Substitutions in a minibinder designed against a Sphingomonadales peptidase A2 domain-containing protein

The target was a peptidase A2 domain-containing protein from Sphingomonadales, or possibly one domain of it.

Target sequence: MLVQRCALDQHRLVIPVSVSKPSFDSGTFMGHFSQERHRALVDTGAQRTVVSRTVIAEQNLFRTGHMEFSGLHGPQTHSRYLAAIGIWAHRVDSNAASASLAGTELSIFAIETPFEVVDMDDNLNFDLILGFDVLKQFSFKFDHQDKEFEMVVKP

Starting binder sequence: MKKKNKYKLKFKKSAGMSPEEAEKIAEKIVEKYGEGFYAEIDFFKQKSGKLNAIIQFEVEGDGKPEDNFAFLVQADTLEEFLKKLEELLK

Predicted complex (target, then binder):
């Protein structure tokens, strides 16, 4: 079982993710994720995932969108890219799903679909915004009394 | 209308489907669009059965070899997939 938990004290839900160009190595879909972990803001109010321009350039993501395929309207410039997204989460025993995460190591969960992401300017607080397009893959819980956010990345 | 319409279709890789299933998809794409354009297509089928393709058009000539361009086509059925591909190629 892979889970990510955050304390709610900071009013921002930031989790570690990796981004890469989509790949089908080893006969399965996955990215070649670098060791670099990016700060991803969890935002269920965003319909589309957004990635900073620095991360896009570092990972050399495919630009996607309207090239000159329509011809009659000229080229359209869309700041959209194709990305593979991996979420770093703690491996826990299913019997200990409510147990402390202290001392557990992070493992990456590669999401089995690529995403069309939008670029954004770099900022000091996060490198990505995970939108509903990604987040709808997972189950999560907000517990105000326990001051905890939990996301089950893999049951 | 496309500029440089001298592409050839080339399948690179498939995952999550049998080689026979991938060949049937390839045959339908070639039958519909013929030999007149070139794209490298990576197919994969999710555990849910959803079809995915990452499609890279190679443009003959000098212009954009450094531009990383690819398109994603996702569909639940082959018929839907081919319809979306047709729209992309317009």
């Amino acid at each position: 079982m892979l889970v990510q938990r955050c304390a709610l004290d900071q009013h921002r839900l930031v989790i570690p993710v990796s981004v890469s160009k989509p790949s089908f190595d080893s006969g399965t879909f996955m990215g070649h994720f670098s060791q670099e972990r990016h700060r991803a803001l969890v935002d269920t109010g965003a319909q589309r995932t957004v990635v900073s321009r620095t991360v896009i350039a570092e990972q050399n993501l495919f630009r996607t969108g309207h090239m000159e395929f329509s011809g009659l309207h000229g080229p359209q410039t869309h700041s959209r890219y194709l990305a593979a997204i991996g979420i770093w989460a703690h491996r826990v025993d299913s019997n200990a799903a409510s147990a402390s995460l202290a001392g557990t190591e992070l493992s990456i969960f590669a999401i089995e679909t690529p995403f069309e992401v939008v670029d954004m300017d770099d900022n000091l607080n996060f490198d990505l915004i995970l939108g509903f397009d990604v987040l709808k893959q997972f189950s999560f819980k907000f517990d105000h009394q326990d001051k905890e956010f939990e996301m089950v990345v893999k049951p | 209308m496309k500029k440089k319409n001298k592409y050839k279709l080339k399948f690179k890789k498939s995952a999550g489907m049998s080689p026979e299933e991938a060949e049937k998809i390839a045959e339908k794409i070639v039958e519909k669009y013929g030999e007149g354009f070139y794209a490298e297509i990576d197919f994969f089928k999710q555990k849910s059965g959803k079809l995915n393709a990452i499609i890279q058009f190679e443009v003959e000539g000098d212009g954009k070899p450094e531009d990383n361009f690819a398109f994603l086509v996702q569909a639940d059925t082959l018929e839907e997939f081919l319809k979306k591909l047709e729209e992309l190629l317009k």

All structures and outcomes below were predicted by computation, not measured in an assay.

(1) Gln56Trp, in binder strand 3, was predicted to be favorable for binding. Glutamine had touched only target Phe62, whereas tryptophan also reached target Lys21, Pro22 and Leu82, probably covering more nonpolar surface. The binder shifted, and its Gln46 gained a hydrogen bond to target Thr113 while its Asn68 lost those to target Lys21 and Asn60. This variant became the parent sequence.

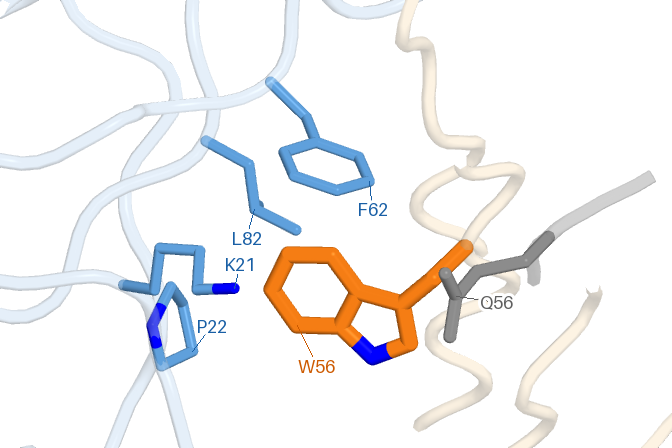
Gln56Trp beside target Lys21, Pro22, Phe62 and Leu82, with the old side chain gray, the new one orange and target residues blue. Throughout, dashed lines are the polar contacts of just the one model drawn; the text counts only contacts that most of the models share.

(2) The Lys47Arg/Glu58Asn variant showed improved predicted binding to the target. In a binder loop, Lys47 had formed a salt bridge with target Glu112, which arginine only grazed. In strand 3, Asn58 lay against target Phe62 as glutamate had. Removing a charge beside that ring may have helped, although the two effects were not separated. Both substitutions were carried forward.

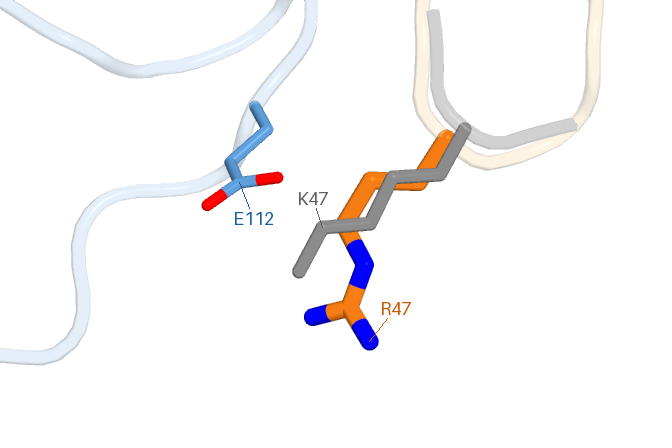
Lys47Arg with target Glu112.

(3) Glu66Phe/Leu72Asp yielded a binder expected to grip the target far less firmly than the parent sequence. Binder loop residue Glu66 had only brushed target Arg63, but Leu72 in strand 4 had rested against target Leu82, Pro114 and Glu116. The variant could not be placed reliably and was discarded. A carboxylate would plausibly suit that nonpolar and acidic patch poorly, though Phe66 may also have contributed.

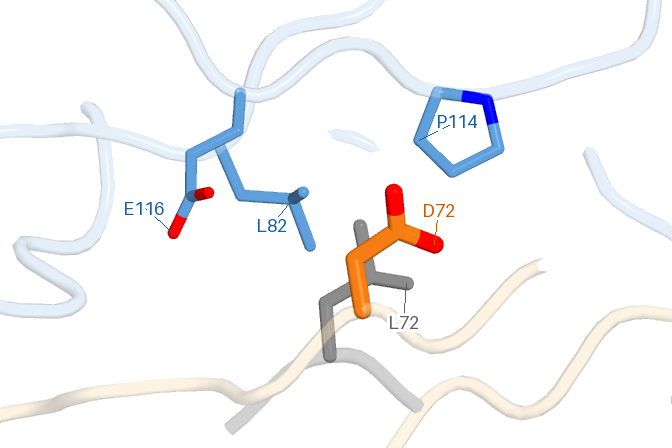
Leu72Asp with target Leu82, Pro114 and Glu116.

(4) The computed effect of Ile54Val, in strand 3, was unfavorable for binding. Isoleucine had contacted target Leu82 and Pro114, while valine met target Phe29 instead, and binder Gln46 lost its hydrogen bond to target Thr113. The shorter side chain probably filled this hydrophobic site less well, and Ile54 was retained.

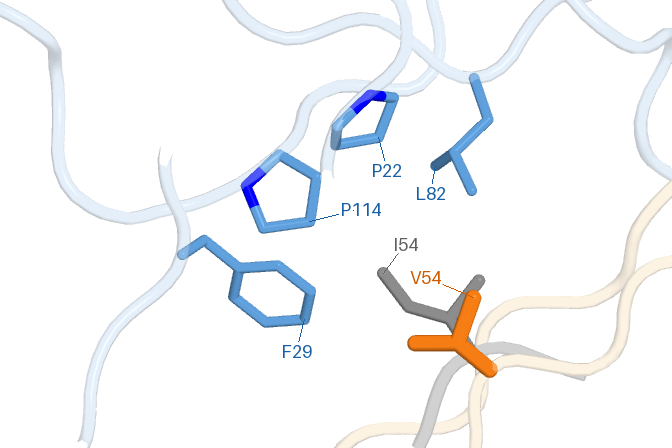
Ile54Val with target Pro22, Phe29, Leu82 and Pro114.

(5) The Phe57Thr variant showed greatly reduced binding in the model. Either residue at this strand 3 position scarcely reached target Phe62. Nevertheless, the binder moved, its Asn58 left Phe62, and its Ala70 and Phe71 lost contact with target Gly65. Phe57, which was kept, may support the binder's own fold.

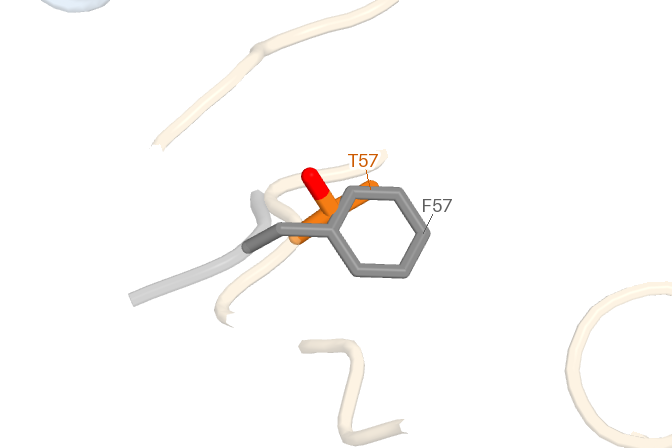
Phe57Thr, with no target residue near enough to be drawn.

(6) Ile54Gly gave a binder predicted to hold the target much less firmly, and it was rejected. No dependable complex emerged. Glycine removed the side chain that had met target Leu82 and Pro114, and together with the milder loss from valine, this suggested a need for nonpolar bulk.

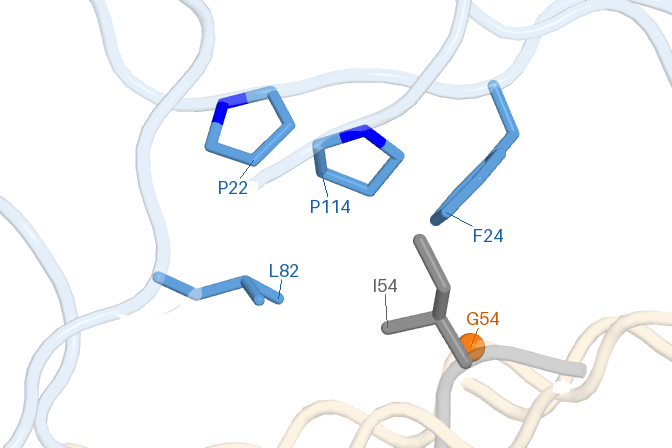
Ile54Gly with target Pro22, Phe24, Leu82 and Pro114.

(7) Asn52Gln/Trp56Asp/Asn58Ile/Ala70Thr, spanning strands 3 and 4, was computed to be strongly unfavorable for binding. In the parent sequence, Trp56, Asn58 and Ala70 had gathered around target Phe62, and Ala70 had made backbone hydrogen bonds with target Arg63 and Gly65. Asn52 had hardly reached target Pro114. Charge at position 56 or crowding at 70 could explain the loss, but the variant's placement was uncertain and no single cause could be assigned. None of the substitutions was kept.

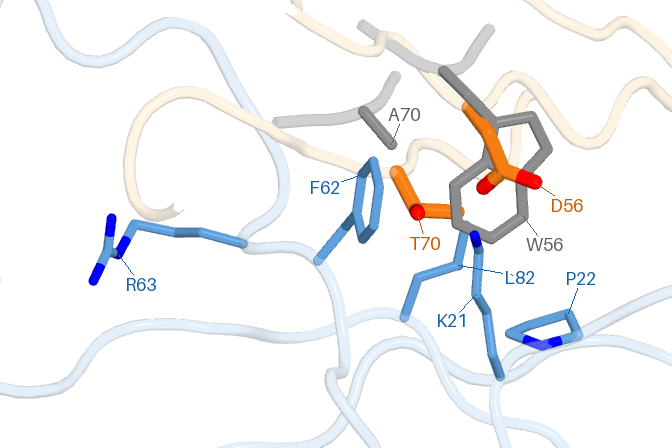
Ala70Thr and Trp56Asp, superimposed on the earlier design's pose, with target Lys21, Pro22, Phe62, Arg63 and Leu82.

(8) The Phe44Tyr/Lys45Glu/Phe69Trp/Leu72Tyr variant showed reduced predicted binding and was set aside. In binder strand 2, Tyr44 kept target Phe24 but exchanged Pro114 for Gly27 and Phe29, and residue 45 lost its backbone hydrogen bond to target Gly27. In strand 4, Trp69 remained peripheral and Tyr72 kept leucine's partners, while Ala70 and Phe71 parted from target Gly65. Weaker backbone pairing may have mattered, whichever substitution caused it.

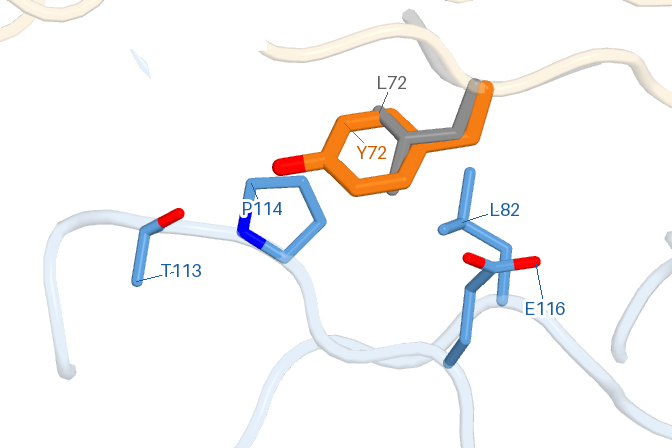
Leu72Tyr with target Leu82, Thr113, Pro114 and Glu116.

(9) Phe44Ile produced a binder with a weaker modelled grip than the parent sequence. Phenylalanine had spanned target Phe24 and Pro114, but isoleucine reached only Phe24. Binder Gln46 and Ile54 also lost target Thr113 and Pro114, respectively. The ring, which was retained, appeared to link these two parts of the site.

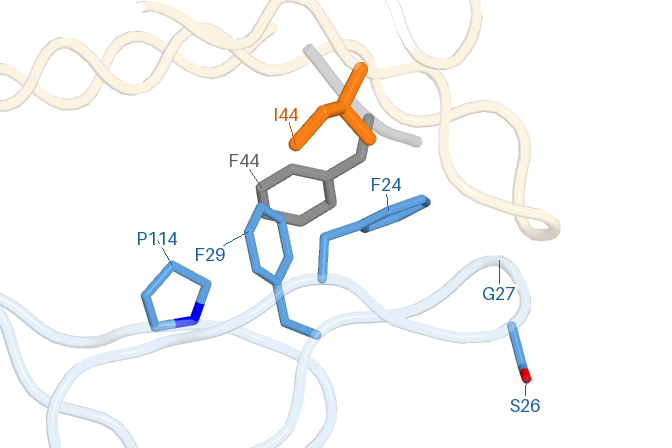
Phe44Ile with target Phe24, Ser26, Gly27, Phe29 and Pro114.

(10) The predicted effect of Lys12Gln/Asp42Tyr/Gln46Glu/Trp56Met was favorable for binding. In strand 1, residue 12 traded contact with target Asp25 for a hydrogen bond to the target Gly27 backbone. In strand 2, Tyr42 met target Phe24, where aspartate had lacked a stable partner, and Glu46 preserved the hydrogen bond to target Thr113. Met56 kept target Phe62 and Leu82 but released Lys21 and Pro22. The binder shifted, bringing its Phe44, Asn52 and Ile54 against target Phe29, Pro114 and Pro22, respectively, while Ile54 left target Leu82 and strand 4 left target Gly65. Broader aromatic contact may have outweighed the losses. All four substitutions entered the parent sequence.

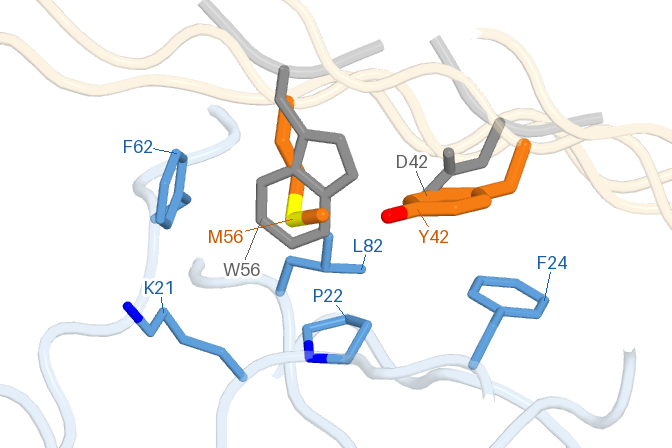
Trp56Met and Asp42Tyr with target Lys21, Pro22, Phe24, Phe62 and Leu82.

(11) The Asn52Pro variant showed sharply reduced computed binding and was discarded. Proline did not maintain asparagine's contact with target Pro114. Binder Ile54 also left target Pro22, and binder Gln74 lost its hydrogen bond to the Pro114 backbone. Proline is rigid and lacks an amide hydrogen, so it probably distorted strand 3.

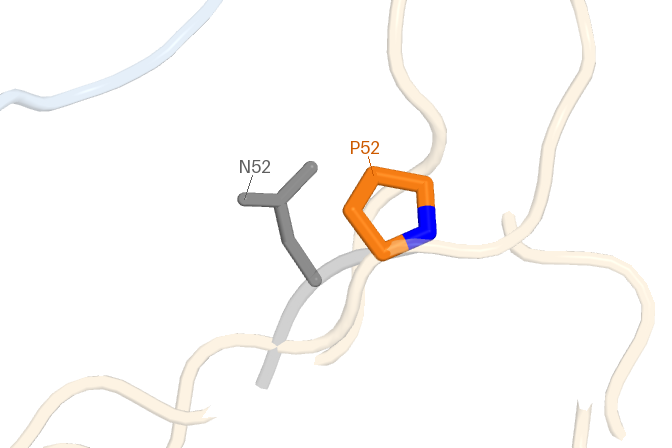
Asn52Pro, with the old binder superimposed on the new pose and no target residue within drawing range.

(12) Glu46Asp/Asn52Tyr yielded a binder expected to grip about as firmly as the parent sequence, which was kept. The shorter Asp46 touched target Thr113 without a hydrogen bond, while Tyr52 covered Thr113 as well as Pro114. Binder Gln74 lost its hydrogen bonds to both. Added surface contact may have offset the lost polar interactions.

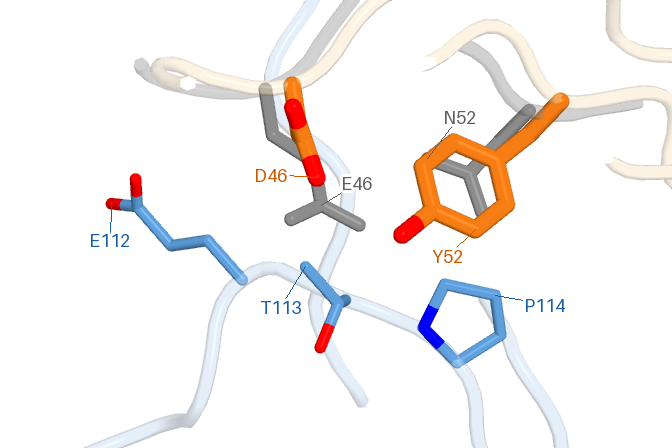
Glu46Asp and Asn52Tyr with target Glu112, Thr113 and Pro114.

(13) Ala70Gln, in strand 4, was predicted to be highly unfavorable for binding. Glutamine preserved alanine's contacts with target Phe62, Arg63 and Leu82 and added hydrogen bonds with target Thr64 and Gly65. Further along the strand, however, Gln74 lost its bonds to target Thr113 and Pro114. Accommodating the longer side chain may have compromised the wider fit, and alanine was retained.

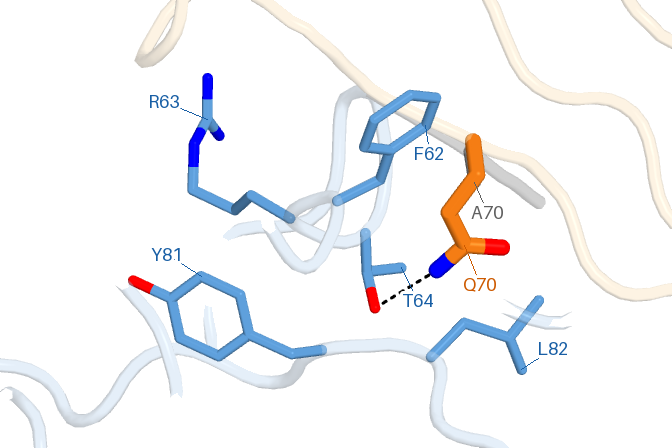
Ala70Gln with target Phe62, Arg63, Thr64, Tyr81 and Leu82.

(14) The Arg47Pro variant showed essentially unchanged predicted binding and was not adopted. In the current parent sequence, Arg47 formed a salt bridge with target Glu112. Proline touched that residue without the charge pairing, suggesting that the bridge from this loop contributed little.

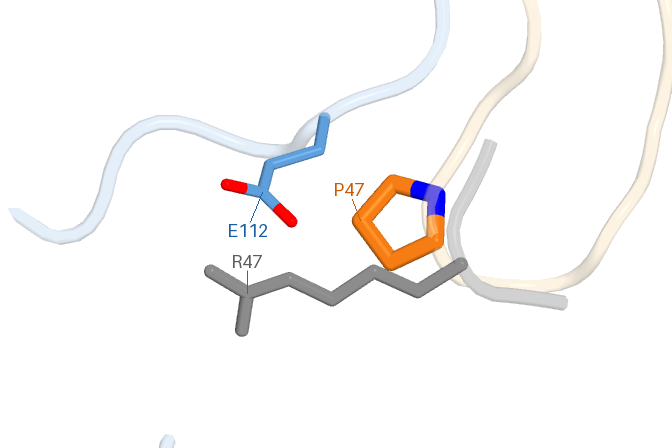
Arg47Pro with target Glu112.

(15) Ala70Leu gave a binder with a far weaker computed hold on the target, and it was rejected. Leucine added contacts with target Arg63, Thr64 and Gly65, but binder Met56 lost target Leu82, and binder Ile54 moved from target Pro22 to Leu82. Since polar glutamine and nonpolar leucine both fared badly, size was the likelier problem.

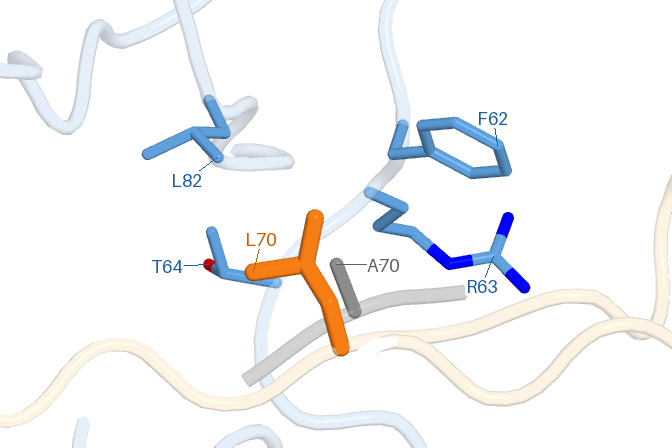
Ala70Leu with target Phe62, Arg63, Thr64 and Leu82.

(16) The modelled effect of Arg47Lys was about neutral for binding, and arginine stayed. Lysine retained the salt bridge with target Glu112 but lay less closely against it. This reversion hinted that Glu58Asn had driven the gain in variant 2, although the surrounding sequence had since changed.

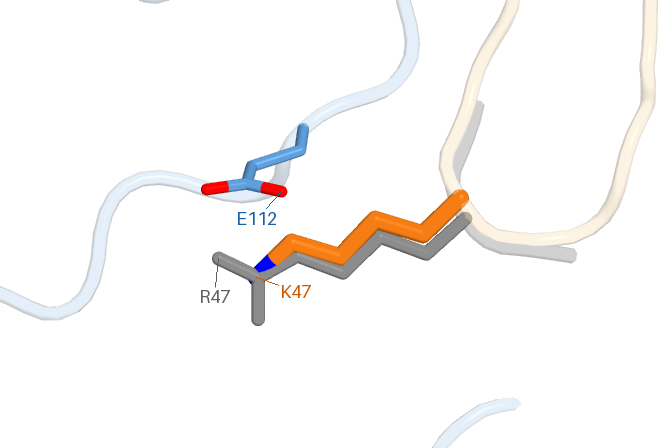
Arg47Lys with target Glu112.

(17) The Leu72Gln variant showed reduced binding in the prediction. Glutamine still met target Leu82 and Pro114 but not Glu116. Binder Met56 and Ala70 both lost target Leu82, and Ala70 also left target Phe62. A polar amide probably loosened this hydrophobic cluster, and leucine was kept.

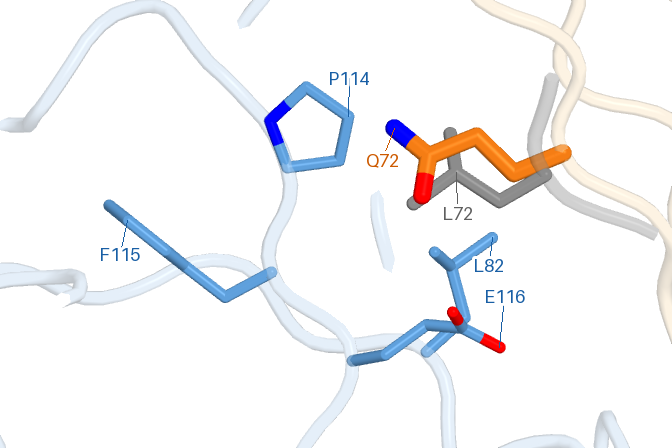
Leu72Gln with target Leu82, Pro114, Phe115 and Glu116.

(18) Gln12His yielded a binder predicted to grip about as firmly as the parent sequence, and it was not carried forward. Histidine made no lasting target contact, so glutamine's hydrogen bond to the target Gly27 backbone appeared dispensable.

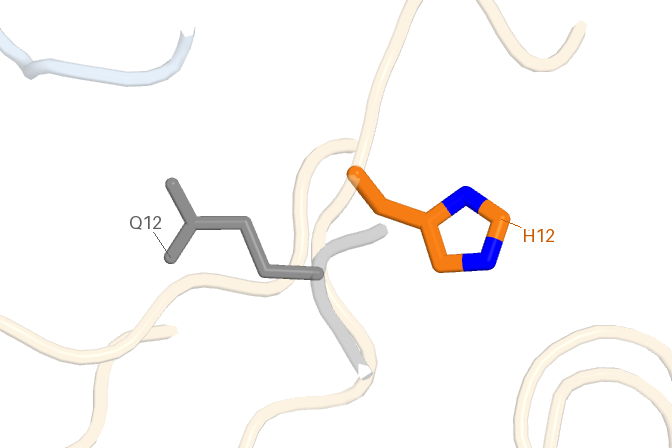
Gln12His, with the old binder superimposed on the new pose and no target residue close enough to show.

The best design overall was variant 10, which carried Lys12Gln/Asp42Tyr/Gln46Glu/Lys47Arg/Gln56Met/Glu58Asn relative to the start. Its interface was modelled with confidence, and its predicted binding was far better than that of the starting design.

Final binder sequence: MKKKNKYKLKFQKSAGMSPEEAEKIAEKIVEKYGEGFYAEIYFFKERSGKLNAIIMFNVEGDGKPEDNFAFLVQADTLEEFLKKLEELLK

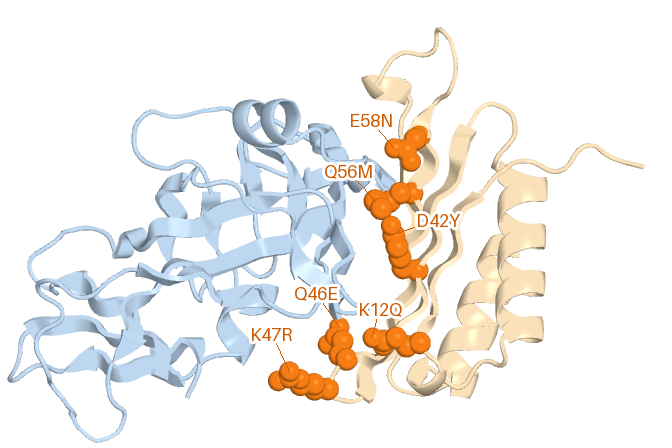
The final complex, with the target pale blue, the binder pale orange and side chains that differ from the start as orange spheres.

Taken together, the predictions favored a largely nonpolar face on binder strands 2 to 4, covering target Pro22, Phe24, Phe29, Phe62, Leu82 and Pro114. Single substitutions supported an aromatic ring at binder position 44, isoleucine's bulk at 54, leucine at 72 and a large hydrophobic residue at 56, where tryptophan improved on glutamine and methionine served in the final design. Position 70 favored a small alanine, with its backbone paired to target Arg63. Binder Tyr42 against target Phe24 and an uncharged Asn58 beside target Phe62 accompanied gains, but only in combination with other substitutions.

Among polar contacts, binder Glu46, Lys50 and Gln74 hydrogen-bonded to target Thr113, while positions 12 and 47 tolerated the replacements tried. The predictions disfavored shrinking residue 54, enlarging residue 70, making residue 72 polar, placing proline at 52, and replacing Phe57 with threonine despite its scant contact with the target.